Tuning a nanobody against the SseB N-terminal domain

A tryptophan on a beta strand, with glutamates for neighbours, marks this site on the SseB N-terminal domain-containing protein of [Ruminococcus] lactaris. The binder is a nanobody of 113 residues, numbered sequentially rather than by an antibody scheme. Every structure here is computed, and every statement about binding comes from a prediction of the interface, not from measurement.

Target sequence: MADYEKAVKEGRLTLPSSDQCSKIAATTFTDAPDGILEIVIPANIIFIEEGTFADLKDVEWYETEPDNPVYVSRDGVLFSEQETCLFAFPAGRTGIYPIPENVVRLAKDAFSESRLFKVIGMKERGMEQTDLPDTLVVE

Starting nanobody: QVQLVESGGGLVQPGRSLRLSCAASGYVSRGSEYAWYRQAPGKQRELVASIETPSSTNYADSVKGRFTISRDNGKNTVYLQMNSLKPEDTAVYYCNVNRGDYWGQGTQVTVSS

Computed backbone of the complex, before any changes:
């Protein structure tokens, strides 16, 4: 289990880096408090269930250790499948986000609860996503 | 928990330049969006420029080509370089984080001969 007291104080939660933990279940954050602005994914985490981060409404940045074989962060957005899957968009981020050209799939709930004003490339590339916030302009 | 303090406003002649600064205190993550808004007397507050991580910028049509927003992550500061100022740019300019989460108190810019 993650240490939420430290994470709330610092605004940053680092997921476990133990050799004994390589997977993160979708229920991992069901009791997570508000105030977590950044999530750090260590290199040992090679599987995260899609939708795991959907309820983390305050997160503005996802970071990966550089040697993670599965996940990578680009400007705080989390990708998988050799950057062809946008795995999680940080829901607390505002502004306008152009989906990178190489992305062909959005993970389950990738934009759930997002405060983003506008996303570009979703509609024009036919990437189906349901349950988007009413406030999100989709192009 | 974030306080924003603007500076750099003043009275200038048309055609001149000003540089506004906004210093943030408190926890502003590298993923946060900074923006400048302005409000002239009797008018609604309007977006002037925004900058989001890493470096995407957006500008109101009335200021494109004349104004430049930038940020210094090391100083937790955002800037608005305002060139070729016009009387129509006269307003109180406000610094903002994350589309309304935090506002500064504003700095007056007056463009007049």

In the starting model, the nanobody's CDR1 lies against that tryptophan, Trp61, and the target's Glu38, Glu60 and Glu63. CDR2 reaches the target's Asp75, Gly95 and Ile96, while CDR3 meets Glu60, Thr94, Arg115 and Phe117. Each mutant is compared with the parent sequence, meaning the best design so far.

The double mutant G31V with N98Y is predicted to bind more weakly. In the parent, Gly31 of CDR1 only grazes the target's Glu60, Trp61 and Arg93, while Asn98 of CDR3 hydrogen-bonds to Glu60 and, through its backbone, to Arg115. The mutant has no reliable pose. Both changes add bulk, but their effects cannot be separated.

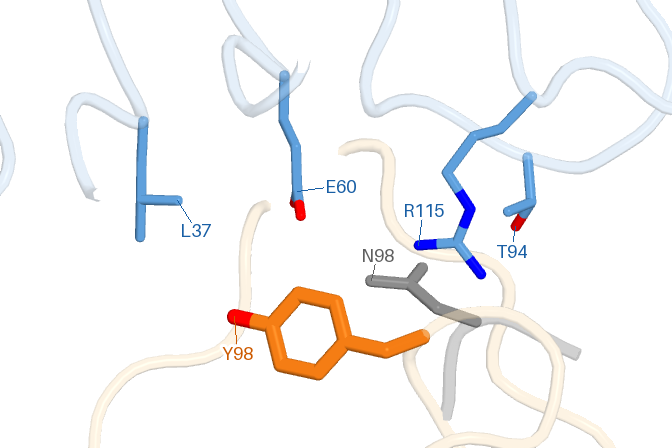
N98Y near the target's Leu37, Glu60, Thr94 and Arg115, with the old side chain gray, the new one orange and target residues blue. The close-ups each come from a single predicted structure, whose polar contacts are dashed; the text follows the consensus of the predictions, so the two can differ.

For S29K in CDR1, the predicted effect is negative. Ser29 rests against the target's Glu60 and hydrogen-bonds to it. Lysine might seem a natural partner for a glutamate, yet the mutant cannot be placed with confidence. A short hydroxyl side chain may fit where a long, charged one does not.

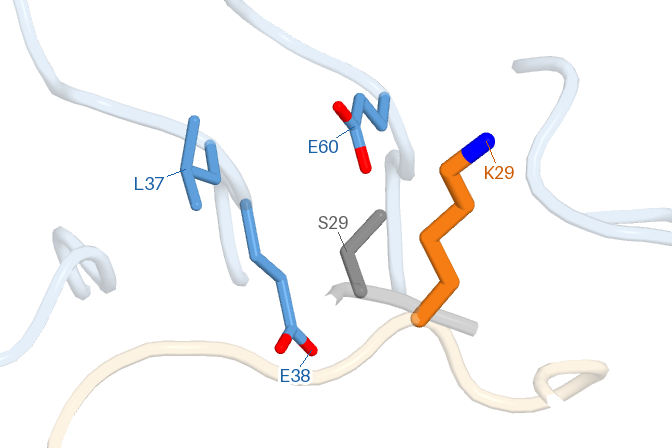
S29K with the target's Leu37, Glu38 and Glu60.

E52I in CDR2 is predicted to bind far more tightly. Glu52 lies against the target's Gly95 and hydrogen-bonds to the backbone of Ile96, whereas Ile52 packs against Arg93. The nanobody's Thr53 and Ser55 also gain contacts with the target's Asp75, by packing and a hydrogen bond respectively. Removing a negative charge plausibly lets the loop settle near that aspartate, and isoleucine suits the hydrocarbon stem of an arginine. This mutant becomes the parent sequence.

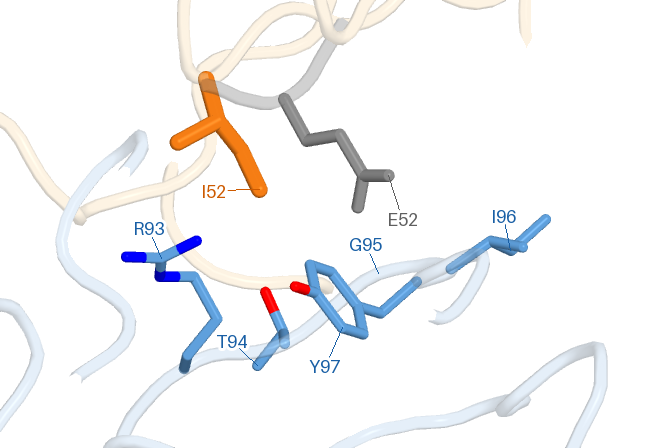
E52I beside the target's stretch from Arg93 to Tyr97.

E33G in CDR1 is predicted to be severely damaging. Glu33 hydrogen-bonds to the target's Thr94, and with glycine no dependable pose emerges. The loss of that bond, a more flexible backbone, or both could be responsible.

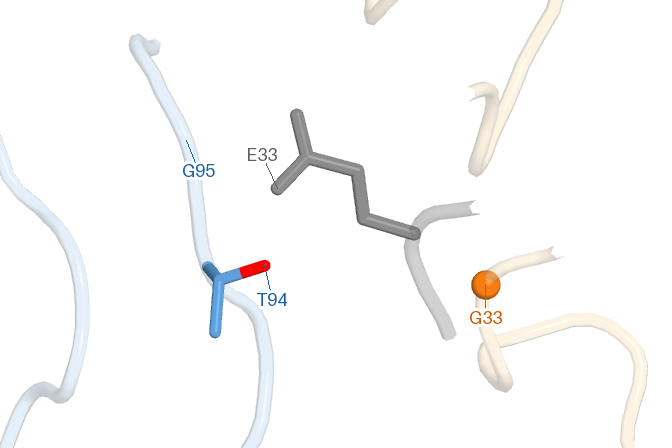
E33G with the target's Thr94 and Gly95.

With R30M and T53F together, predicted binding is much weaker. Arg30 in CDR1 forms salt bridges with the target's Glu38 and Glu63 and leans on Trp61, while Thr53 in CDR2 sits against Trp61 and Asp75. Both replacements are hydrophobic and face acidic surroundings, which may be why the model finds no convincing arrangement. Neither can be blamed individually.

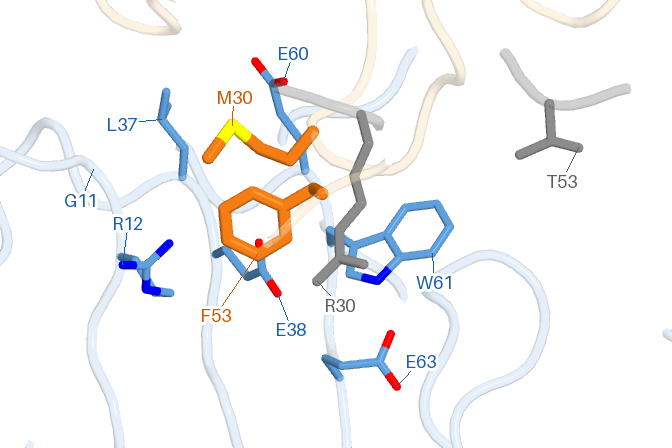
R30M and T53F, with target residues including Glu38, Trp61 and Glu63.

T53K has a strongly negative predicted effect. Lysine could in principle pair with the target's Asp75, but the complex becomes too uncertain to show any such bond. The compact threonine probably fits against Trp61 and Asp75 in a way that a longer side chain cannot.

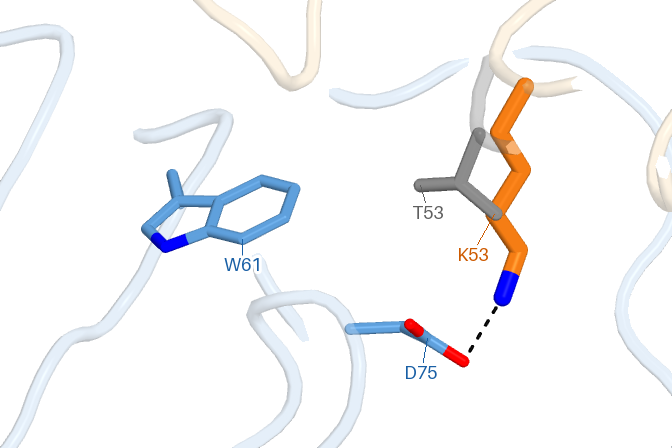
T53K with the target's Trp61 and Asp75.

S32Y in CDR1 is predicted to bind far more weakly. Ser32 hydrogen-bonds to the target's Glu60 through both backbone and side chain, and the mutant yields no trustworthy pose. Tyrosine keeps a hydroxyl but carries it at the far end of a ring, presumably too distant to repeat this close grip.

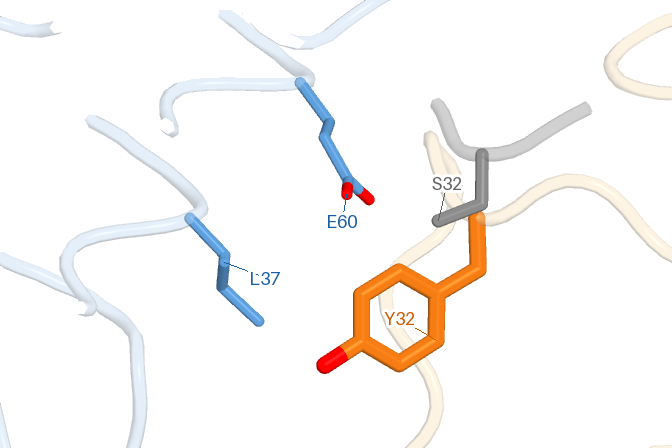
S32Y with the target's Leu37 and Glu60.

Predicted binding is much weaker with R30F. Phenylalanine might stack on the target's Trp61, but it cannot replace the salt bridges from Arg30 to Glu38 and Glu63, and no settled pose is found. A large nonpolar group seems a poor neighbour for these carboxylates.

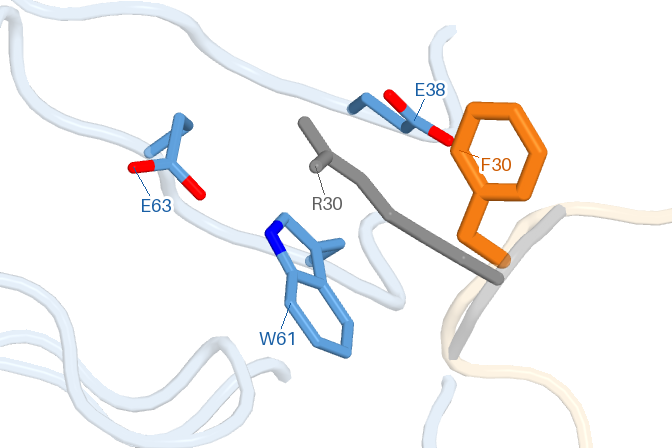
R30F with the target's Glu38, Trp61 and Glu63.

The pair S32T and N98P is predicted to be advantageous. Thr32 keeps both of serine's hydrogen bonds to the target's Glu60. Pro98 makes no lasting contact, giving up the bonds from Asn98 to Glu60 and Arg115 and its packing against Thr94.

Elsewhere, the nanobody's Tyr27 leaves the target's Glu38 to lie against Gly35 and hydrogen-bond to its backbone, and Arg30 adds packing against Glu63. Gly31 loses a backbone bond to Arg93, and Thr53 parts from Trp61. These trades do not clearly explain the gain. Threonine and proline both restrict the backbone and may steady the loops, but neither can be credited alone. Both changes join E52I in the parent sequence.

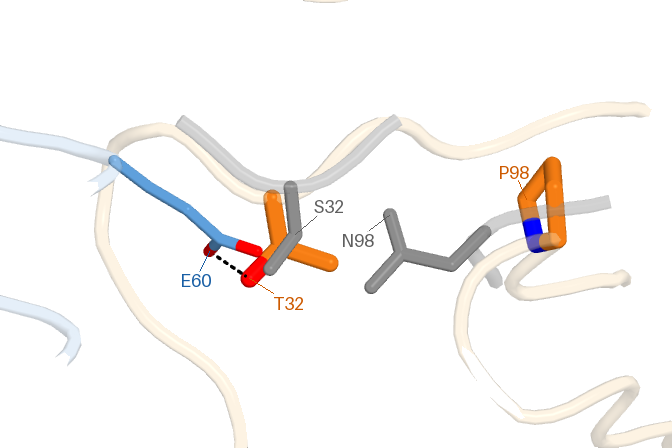
S32T and N98P with the target's Glu60.

G31A is predicted to be highly damaging. Gly31 makes only glancing contact with the target's Glu60, Trp61 and Arg93, yet one added methyl group leaves the pose unresolved. There may be no room for a side chain, or CDR1 may need a bend that only glycine makes easily. Either reading also fits the earlier mutant containing Val31.

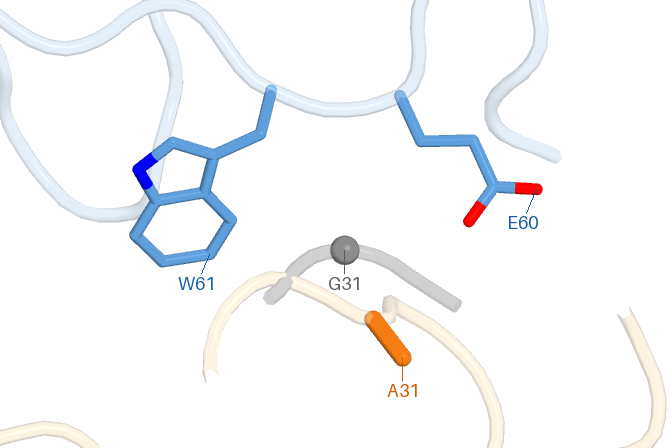
G31A with the target's Glu60 and Trp61.

Y27H in CDR1 is predicted to be tolerated, with binding about unchanged. Like tyrosine, histidine lies against the target's Gly35 and Leu37 and hydrogen-bonds to the Gly35 backbone. A flat ring with a hydrogen-bond donor appears sufficient. With no clear gain, the parent keeps Tyr27.

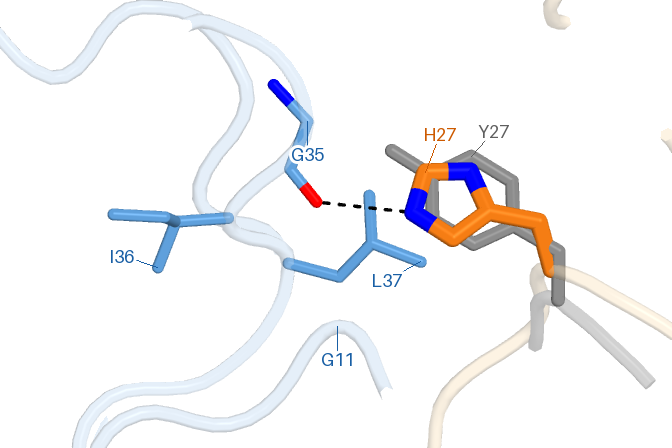
Y27H with the target's Gly11, Gly35, Ile36 and Leu37.

For T32Y, the predicted effect is sharply negative. Thr32 holds the target's Glu60 by backbone and side chain, while tyrosine again gives no credible pose. The same result in two backgrounds suggests that this position needs a small residue with its hydroxyl near the main chain.

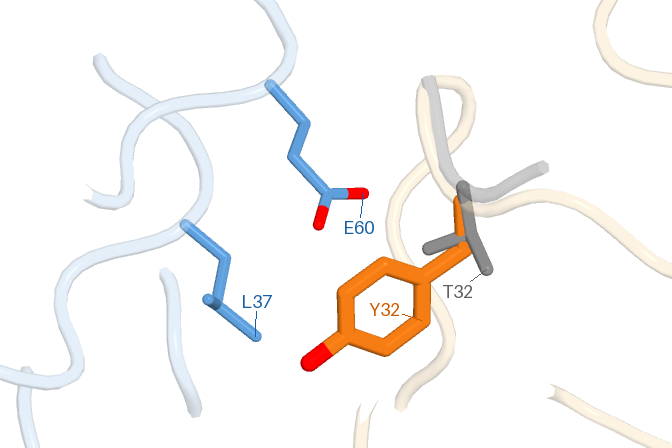
T32Y with the target's Leu37 and Glu60.

Combining S29I with T53N makes predicted binding far weaker. Ser29 now nestles against the target's Leu37 and Glu38 while bonding to Glu60, and Thr53 rests on Asp75. Isoleucine cannot make the serine's hydrogen bond, and asparagine alters the shape facing Asp75. The mutant's placement is uncertain, and either change could be the cause.

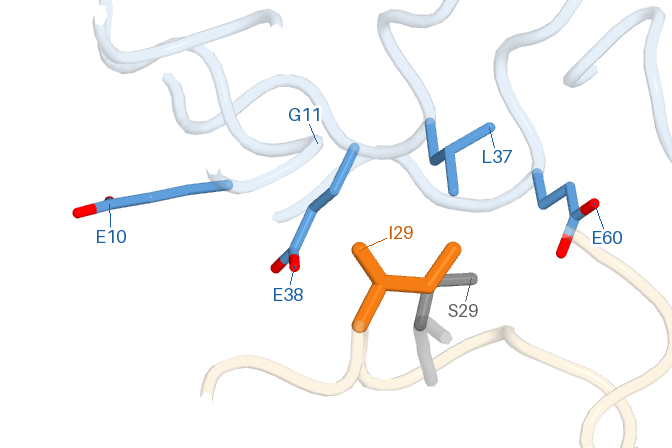
S29I with the target's Glu10, Gly11, Leu37, Glu38 and Glu60.

The S29T mutant is predicted to bind more weakly. Threonine retains the hydrogen bond to the target's Glu60 and the contact with Leu37, but no longer packs against Glu38. The nanobody's Tyr27 shifts its packing from Gly35 to Glu10, and Arg30 moves away from the target's Arg12. The extra methyl seems to displace the loop, suggesting that size matters here as well as the hydroxyl.

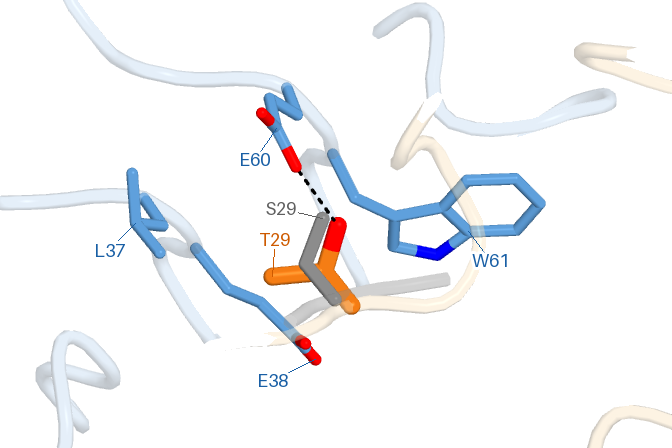
S29T with the target's Leu37, Glu38, Glu60 and Trp61.

R30S is predicted to be tolerated, binding about as well as the parent. Serine gives up the salt bridges to the target's Glu38 and Glu63, but hydrogen-bonds to Glu38 through backbone and side chain and still touches Trp61. It also removes a positive charge near the target's Arg12, which may offset the loss. Set beside phenylalanine and methionine, this suggests a need for a polar partner for Glu38 rather than for charge itself. The parent keeps Arg30.

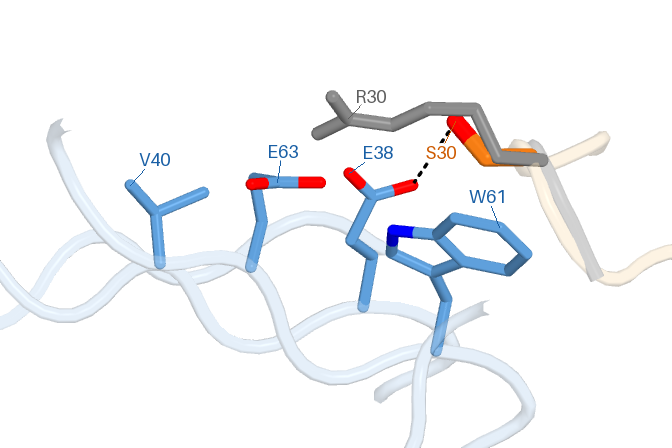
R30S with the target's Glu38, Val40, Trp61 and Glu63.

The best design overall carries S32T, E52I and N98P. It is predicted to bind far more tightly than the starting nanobody, although its modelled interface is only moderately confident.

Final nanobody: QVQLVESGGGLVQPGRSLRLSCAASGYVSRGTEYAWYRQAPGKQRELVASIITPSSTNYADSVKGRFTISRDNGKNTVYLQMNSLKPEDTAVYYCNVPRGDYWGQGTQVTVSS

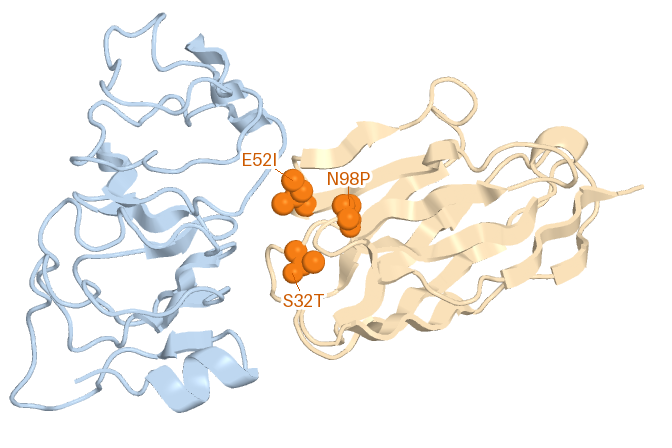
The final complex, with the target pale blue, the nanobody pale orange and the side chains that differ from the start as orange spheres.

The predictions favor a closely fitting, polar CDR1 around the target's Glu60. That means serine at nanobody position 29, glycine at 31, and serine or threonine at 32. Position 30 suits arginine or serine, both able to engage the target's Glu38 and touch Trp61. On either side, tyrosine or histidine at 27 covers the target's Gly35 and Leu37, and Glu33 bonds to Thr94.

In CDR2, the predictions favor hydrophobic isoleucine over glutamate at 52, against the target's Arg93, and a compact threonine at 53 beside Asp75. In CDR3, Pro98 is favored in company with Thr32. The nanobody's Arg99 contacts Leu37 and forms a salt bridge with Glu60 in the final model, though no mutant tests its importance.

The changes to avoid, by these predictions, are added bulk at 29 or 31, tyrosine at 32, a large hydrophobic residue at 30 and glycine at 33. Lysine at 29 or 53 is also disfavored despite the acidic partners nearby: on this surface, fit appears to count for more than opposite charge.